# Substitutions in a minibinder against 50S ribosomal protein L13

The target is 50S ribosomal protein L13.

Target sequence: MIVDAKDLIVGRLATVVSKKALMGEKIDIVNCEKAIITGKKTEIYSRLKKKVDRGSPLKGPFFQAMPDRFVRRVIRGMLPYDQYKGKIAYKRIMCHIGVPEEFRNQKVETIKNANISNSTTLAYLTVGEICKHLRK

Starting binder sequence: GEFEEEVEELREILDEMDYDEAQNFFNNFLYYAFYESSEEEKEYYIALFEEFSKIFYEKFIKKELDQ

Backbone model:
Amino acid sequence: MIVDAKDLIVGRLATVVSKKALMGEKIDIVNCEKAIITGKKTEIYSRLKKKVDRGSPLKGPFFQAMPDRFVRRVIRGMLPYDQYKGKIAYKRIMCHIGVPEEFRNQKVETIKNANISNSTTLAYLTVGEICKHLRK
Amino acid sequence: GEFEEEVEELREILDEMDYDEAQNFFNNFLYYAFYESSEEEKEYYIALFEEFSKIFYEKFIKKELDQ
């Protein structure tokens, strides 16, 4: 299953993907940098900065602020990762920046209930914007 | 320095990955380094890419060939 993350709310996307992966489905998520986090810009950055500062103030490498790792980490948070079935489900999920060439001629699916167009919120950021901010 | 610290972090990340995860990570890094970085950042990211390639070879290619 190939899911286009563009305009999809990350939390709702992650709920659907984690359930499908637990049931044995292999999932590739493309355009992860274009996925959506709702909320006010200042609140989003404040919450995420606290997580980075707790981890390591001298270990702020570029790799932890990559969009693919950001989205996949949100999905991991919805899996029972302390159990073997959660770890196996996690390996069924791959996140991609942009659209890899191998997927460009393949059928890409969406998750209608995750689309930002179904939300009344006017405040949001893309994962790409967030990750650029976290690297600076 | 900062470069050596990032290479160490990269090695730690790859230690937790299987081949498919590492290949996915490698492809995402390549895309980011060449399409999302500024021109001033590109020399730094090319150097990281070279180290990534060496670590990837050591962990996933060389060991399979030495068996």

All structures and binding effects described here are computational predictions, and none has been measured experimentally.

## 1. Leu10 to Trp and Tyr32 to Glu

Binder Leu10, on helix 1, packs against target Phe63 and becomes Trp. Binder Tyr32, on helix 2, becomes Glu; the tyrosine contacts target Phe62, Ile97 and Arg135 and hydrogen-bonds to that arginine. The pair is predicted to destabilize the complex strongly relative to the starting design. No reliable binding mode emerges, so crowding by Trp and lost aromatic packing are only possible explanations.

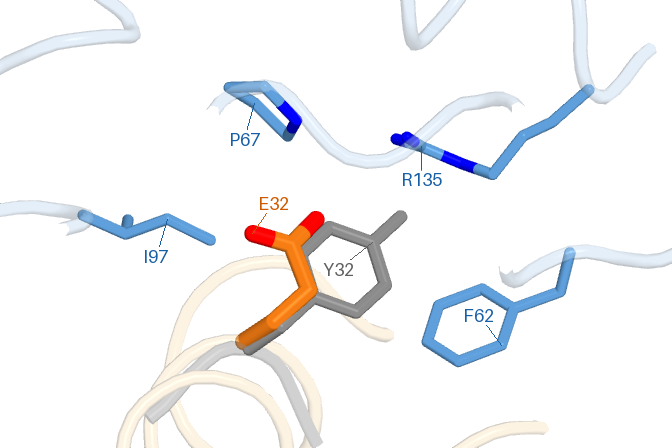
Binder Tyr32 to Glu, overlaid on the earlier pose, with the old side chain gray, the new one orange, and target Phe62, Ile97 and Arg135 blue. Only one of the repeated predictions is pictured each time, with dashes for its possible hydrogen bonds; the text follows the consensus of the predictions, so the two can differ.

## 2. Leu10 to Met and Tyr45 to Gln

Met replaces binder Leu10 beside target Phe63, and Gln replaces binder Tyr45, which rests on target Phe62 from helix 3. The result is a predicted loss, and the starting design is retained. The new contacts are uncertain, but either flexible side chain may cover the target's rings less well.

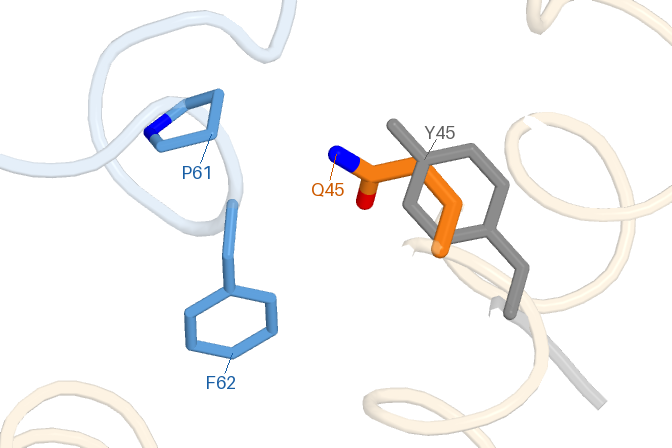
Binder Tyr45 to Gln near target Pro61 and Phe62.

## 3. Glu21 to Phe and Asn28 to Arg

Both substitutions lie on binder helix 2. Glu21 forms salt bridges with target Arg72 and Lys91 and touches target Met94, while Asn28 hydrogen-bonds to target Asp68 and the target backbone at Cys95 and Ile97. A large loss is predicted, and the mutant cannot be placed with confidence. Phe cannot form salt bridges and Arg may be too long for the asparagine's site, but their effects are not separated.

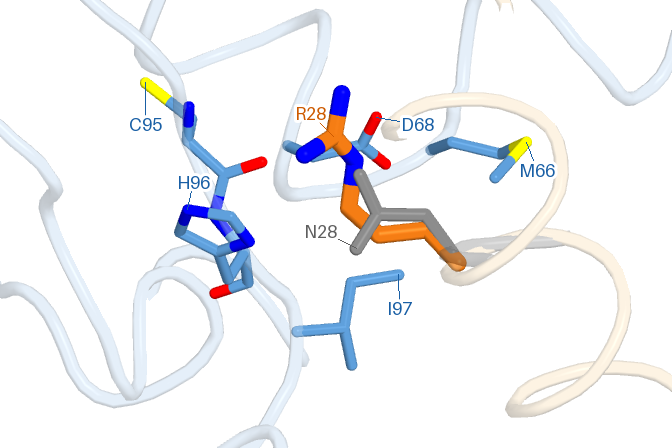
Binder Asn28 to Arg, overlaid on the earlier pose, near target Asp68, Cys95 and Ile97.

## 4. Leu10 to Met and Tyr45 to Glu

Binder Leu10, against target Phe63, again becomes Met, while binder Tyr45, against target Phe62, becomes Glu. This mutant is predicted to destabilize the complex, and its position is unresolved. Polar residues at 45 may suit the target's ring poorly, although the Met shared with mutant 2 could account for both losses.

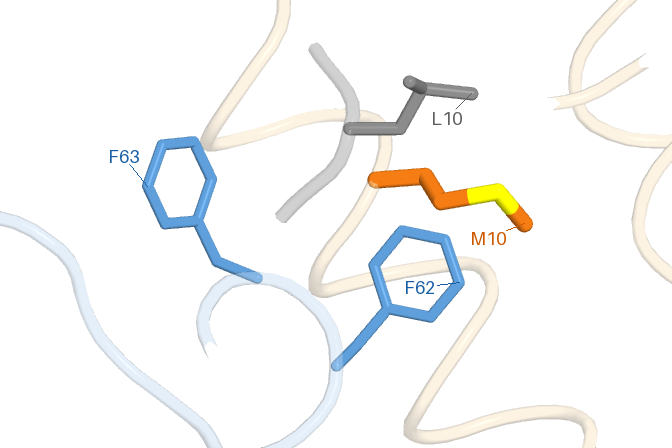
Binder Leu10 to Met beside target Phe62 and Phe63.

## 5. Glu12 to Asp and Phe29 to Met

Binder Glu12, on helix 1, has no lasting target contact, whereas binder Phe29, on helix 2, lies against target Phe62 and Phe63. With Asp and Met in their places, predicted stability is essentially unchanged, and neither substitution is carried forward.

Asp12 also lacks a steady partner, and Met29 packs against target Phe63 and Met66. Binder Glu9 trades its hydrogen bond to target Gln64 for bonds to the target backbone at Phe62 and Phe63, while binder Glu6 and Phe25 lose contacts. Met plausibly preserves enough nonpolar packing for these changes to balance.

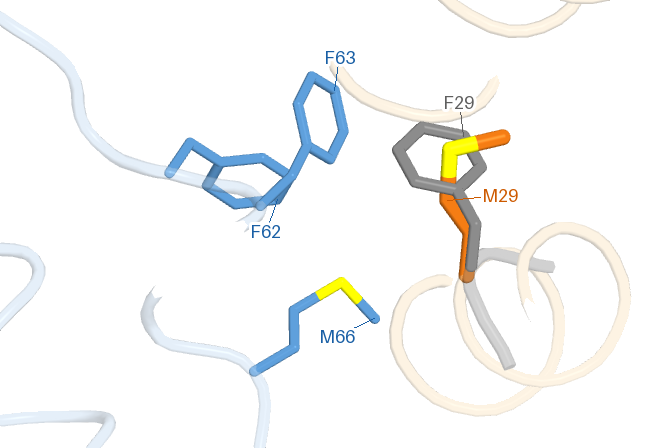
Binder Phe29 to Met among target Phe62, Phe63 and Met66.

## 6. Asn28 to Phe

Phe replaces binder Asn28, whose amide bonds to target Asp68 and the nearby target backbone. This substitution alone gives a large predicted loss, with no dependable bound structure. A bulky ring cannot supply those hydrogen bonds and would probably leave the target's polar groups unsatisfied.

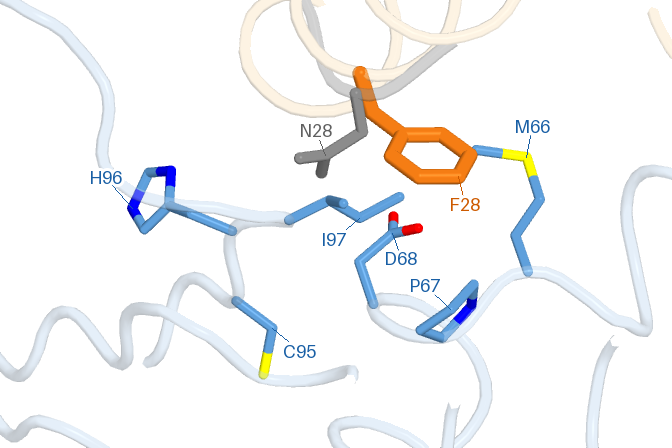
Binder Asn28 to Phe, overlaid on the earlier pose, near target Asp68, Cys95 and Ile97.

## 7. Glu21 to Tyr and Phe29 to Asp

Binder Glu21, paired with target Arg72 and Lys91, becomes Tyr, and binder Phe29, against target Phe62 and Phe63, becomes Asp. Together they are predicted to destabilize the complex greatly. New contacts cannot be assigned. Removing a charge from a basic patch and adding one beside aromatic rings could each be costly.

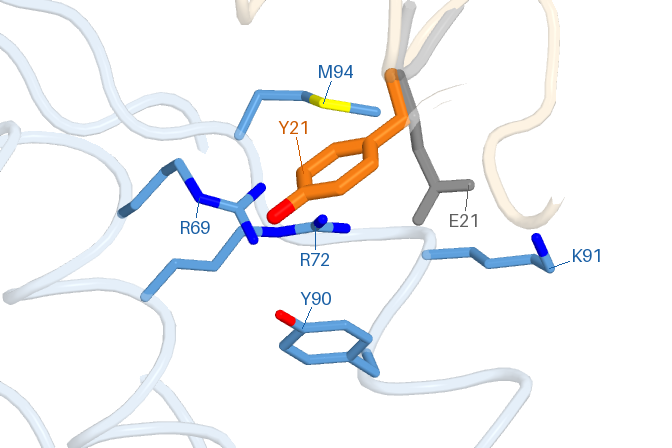
Binder Glu21 to Tyr, overlaid on the earlier pose, near target Arg72, Lys91 and Met94.

## 8. Asn24 to Tyr

Binder Asn24, on helix 2, touches target Met94 and hydrogen-bonds to target His96 and the backbone of target Cys95. Changing it to Tyr brings a large predicted loss and leaves the binding geometry uncertain. Tyr can also form hydrogen bonds, but its hydroxyl probably reaches too far to replace the short amide.

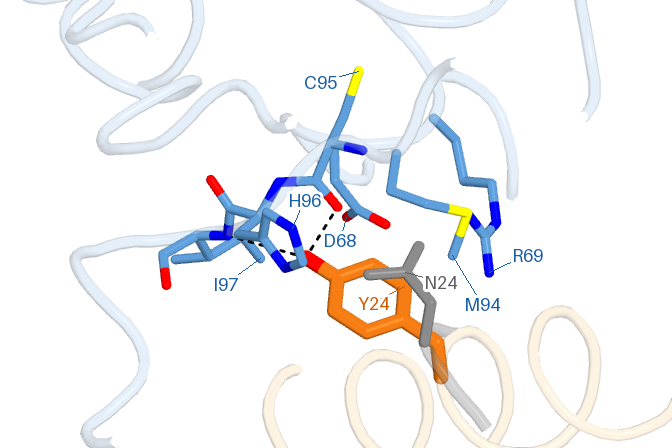
Binder Asn24 to Tyr near target Met94, Cys95 and His96.

## 9. Glu9 to Leu and Glu21 to Trp

Leu replaces binder Glu9, a helix 1 residue that touches target Pro61 and hydrogen-bonds to target Gln64. Trp replaces binder Glu21 opposite target Arg72 and Lys91. A loss is predicted, without a trustworthy placement of the binder. Both substitutions remove carboxylates that have polar partners, so either may contribute.

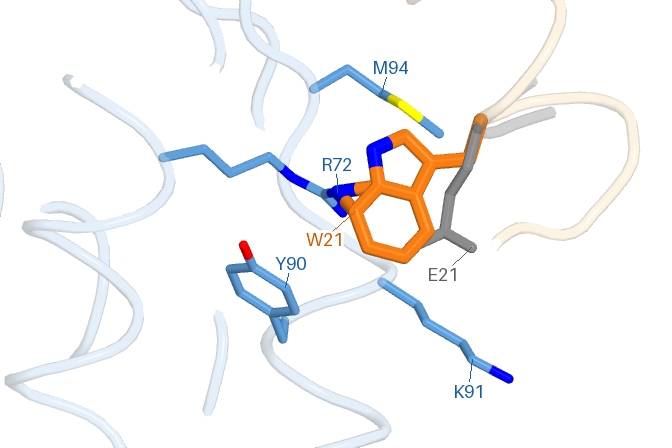
Binder Glu21 to Trp near target Arg72, Tyr90, Lys91 and Met94.

## 10. Glu21 to Ile

Only binder Glu21 changes, exchanging the carboxylate that pairs with target Arg72 and Lys91 for a branched hydrocarbon. The substitution is predicted to destabilize the complex severely, and no clear binding mode remains. Lost charge pairing is the likely cause, consistent with the mutants carrying Phe, Tyr or Trp here. The contacts do not explain why mutant 9 loses less.

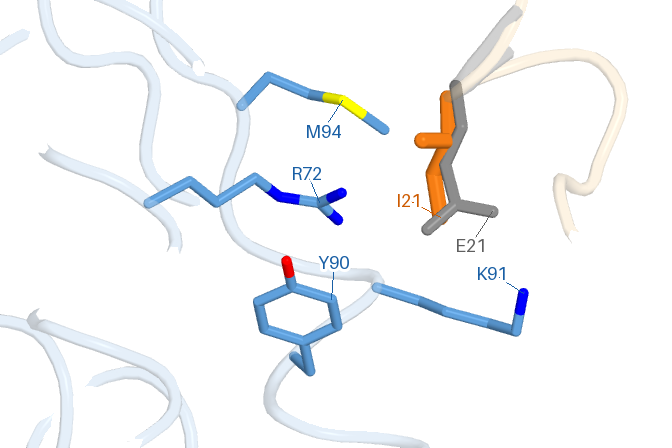
Binder Glu21 to Ile, overlaid on the earlier pose, near target Arg72 and Lys91.

## 11. Phe29 to Tyr

This substitution adds a hydroxyl to binder Phe29, the ring lying against target Phe62 and Phe63. The predicted loss is large, and the mutant's contacts cannot be resolved. Since Met is tolerated here in mutant 5, the site may accept a flexible nonpolar chain yet lack room or a partner for a hydroxyl.

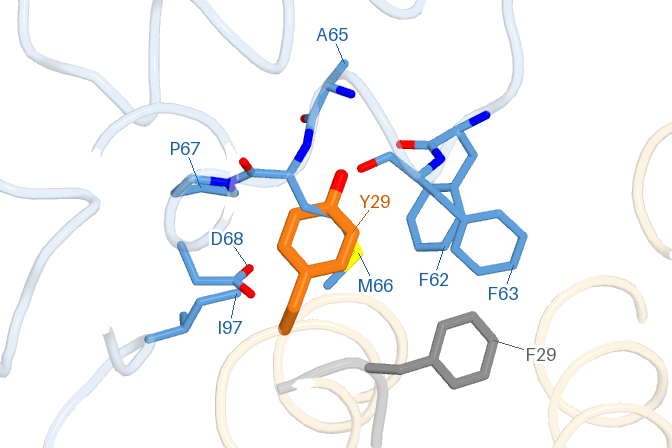
Binder Phe29 to Tyr, overlaid on the earlier pose, near target Phe62, Phe63 and Met66.

## 12. Leu10 to Lys

Lys takes the place of binder Leu10 against target Phe63. A large predicted loss follows, with no well-defined complex. Putting a charged amine into a nonpolar contact probably costs hydration that the site cannot repay.

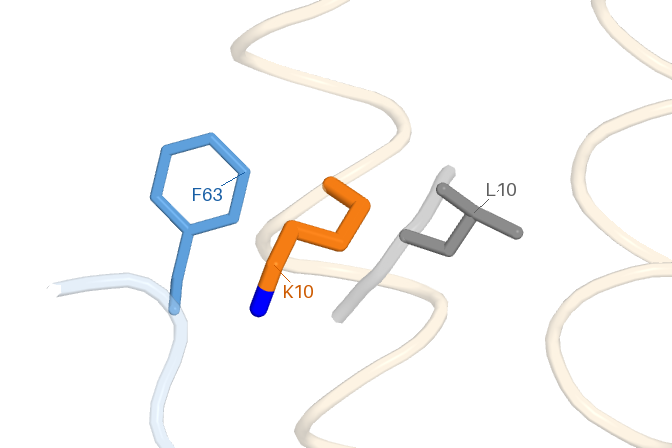
Binder Leu10 to Lys beside target Phe63.

## 13. Asn28 to Glu and Phe29 to Leu

Binder Asn28, bonded to target Asp68 and the target backbone, becomes Glu. Its neighbor Phe29, touching target Phe62 and Phe63, becomes Leu. The combination is predicted to destabilize the complex strongly, leaving the starting sequence as the best design so far. The bound arrangement is uncertain; Glu may repel target Asp68, and Leu may fill the ring's space poorly.

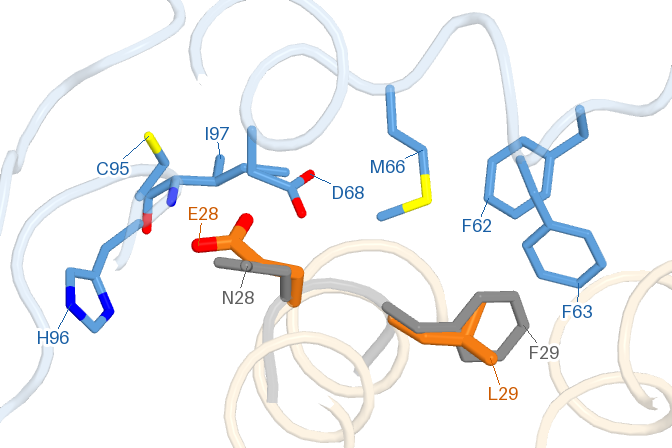
Binder Asn28 to Glu and Phe29 to Leu, overlaid on the earlier pose, near target Phe62, Phe63 and Asp68.

## 14. Asn27 to Arg

Binder Asn27, on helix 2, makes no persistent contact with the target and becomes Arg. This substitution is predicted to stabilize the complex strongly, and the mutant becomes the best design so far.

Arg27 hydrogen-bonds to the backbone of target Ile97 and packs against target Pro100. Its length probably lets it reach a loop that Asn cannot. Elsewhere, binder Glu6 and Glu9 gain packing against target Phe62, whose backbone now bonds to Glu9 instead of Glu6. Binder Glu9 loses a hydrogen bond to target Gln64, and binder Ile13 leaves target Arg69.

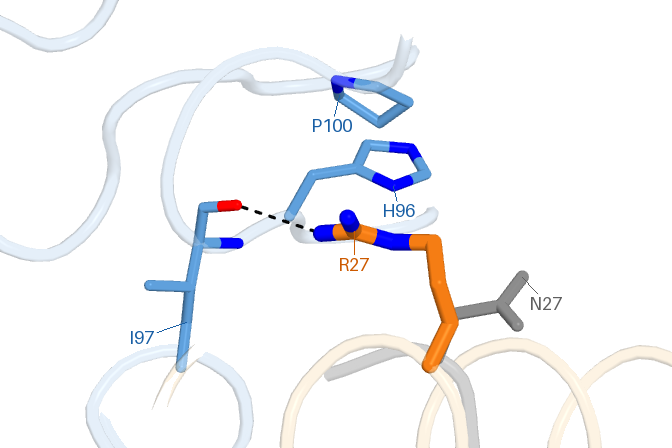
Binder Asn27 to Arg near target His96, Ile97 and Pro100.

## 15. Glu36 to Met and Ser38 to Pro

In the Arg27 design, binder Glu36 on helix 2 sits near the similarly charged target Glu33, and binder Ser38 lies in a loop without a steady partner. Changing them to Met and Pro gives a predicted gain, and both join Arg27 in the best design so far.

Met36 packs against target Glu33 and Ile97, Pro38 only grazes target Lys132, and binder Tyr31 loses contact with target Gly98. Replacing repulsion with packing is a plausible reason, but Pro may also stiffen the loop, and neither is tested alone.

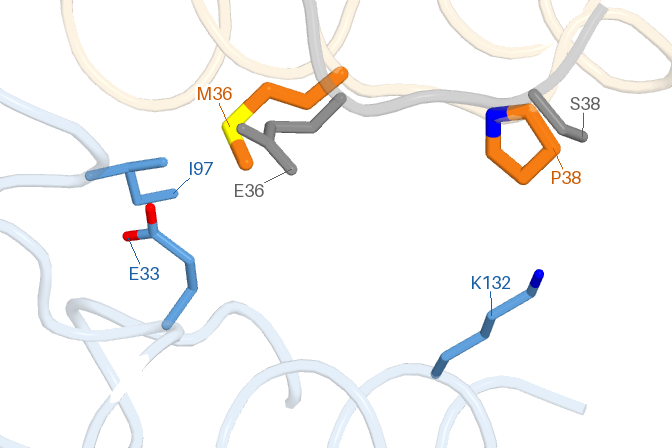
Binder Glu36 to Met and Ser38 to Pro near target Glu33, Ile97 and Lys132.

## 16. Tyr32 to Glu and Tyr44 to Gln

In the best design so far, binder Tyr32 contacts target Met66 and Ile97 and hydrogen-bonds to target Arg135. Binder Tyr44, on helix 3, touches target Phe62. Replacing them with Glu and Gln is predicted to destabilize the complex, so both tyrosines stay.

Glu32 forms a salt bridge with target Arg135 and still meets target Met66, but no longer Ile97. Gln44 remains against target Phe62, and binder Glu5 gains a salt bridge to target Lys59. The added charge pairs apparently do not compensate for the lost aromatic surface.

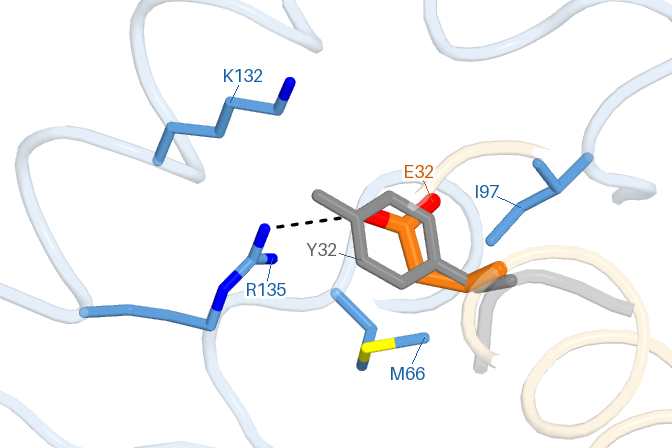
Binder Tyr32 to Glu near target Met66, Ile97 and Arg135.

## 17. Phe25 to Ser and Ser37 to Ala

Binder Phe25, on helix 2, packs against target Phe63 and Arg69 and becomes Ser. Binder Ser37, a loop residue with no regular target contact, becomes Ala. The outcome is a large predicted loss.

Ser25 scarcely reaches target Phe63, Ala37 gains no partner, and binder Glu9 loses its bonds to the target backbone at Phe62 and Phe63. A gap left by the ring seems likely, although an effect of Ala37 cannot be excluded.

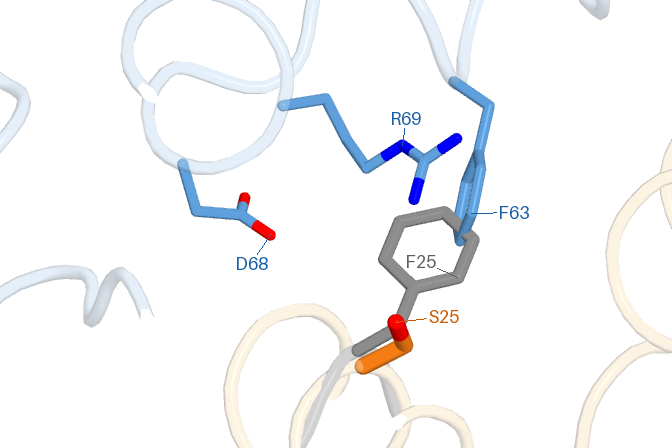
Binder Phe25 to Ser near target Phe63, Asp68 and Arg69.

## 18. Phe25 to Met

Binder Phe25, against target Phe63 and Arg69, now changes alone to Met. The mutant is predicted to destabilize the complex greatly. Met25 only brushes target Arg69, and binder Glu9, Ile13 and Met17 lose contacts with target Gln64 or Arg69. Nonpolar character alone appears insufficient; the broad, rigid ring may also support the neighboring contacts.

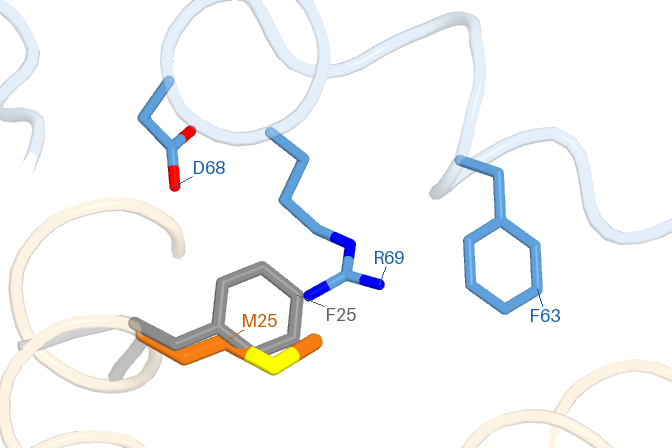
Binder Phe25 to Met near target Phe63, Asp68 and Arg69.

## 19. Glu9 to Tyr and Asp20 to Val

Tyr replaces binder Glu9, which lies along target Pro61 to Phe63 and hydrogen-bonds to the target backbone from Phe62 to Gln64. Val replaces binder Asp20, a helix 2 residue in marginal contact with target Met94. A large loss is predicted, and neither is kept.

Tyr9 retains only packing against target Phe63, and Val20 remains marginal. Binder Glu41 gains a salt bridge to target Arg135, while binder Ile13 and Met17 lose packing. The missing backbone hydrogen bonds are a likely cause, though Val is also a poor helix former.

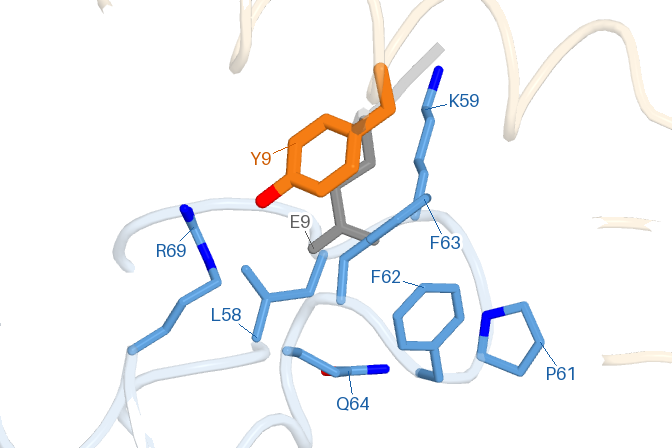
Binder Glu9 to Tyr near target Pro61, Phe62, Phe63 and Gln64.

## Final design and target preferences

The best design overall is mutant 15, which carries Asn27 to Arg, Glu36 to Met and Ser38 to Pro. It shows a large predicted gain over the start, and its interface is modelled with confidence.

Final binder sequence: GEFEEEVEELREILDEMDYDEAQNFFRNFLYYAFYMSPEEEKEYYIALFEEFSKIFYEKFIKKELDQ

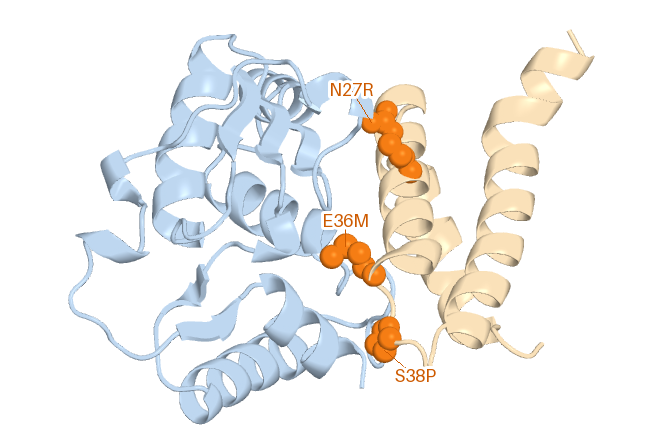
The final complex, with the target pale blue, the binder pale orange and the side chains that differ from the start as orange spheres.

The predictions favor a binder that surrounds target Phe62 and Phe63 with nonpolar surface, here supplied by Leu10, Ile13, Phe25, Phe29, Tyr44, Tyr45, Leu48 and Phe52. Binder position 25 favors Phe over Met, whereas position 29 appears to accept either. Binder Tyr32 extends the packing to target Met66 and Ile97 while bonding to target Arg135.

The favored polar residues match their partners in length and charge. The short amides of binder Asn24 and Asn28 suit target Asp68 and the target segment from Cys95 to Ile97. Binder Glu21 complements target Arg72 and Lys91, and binder Glu9 engages the backbone of the target's aromatic loop.

The predicted gains arise at positions that initially offer no favorable contact. Position 27 favors a long cationic Arg, which pairs with target Glu102 in the final model. Met36, introduced together with Pro38, puts a neutral side chain beside target Glu33. The predictions disfavor bulky replacements at binder positions 24 and 28, removal of the acid at 21, a positive charge at 10, a polar group at 29, and trading aromatic packing for extra salt bridges.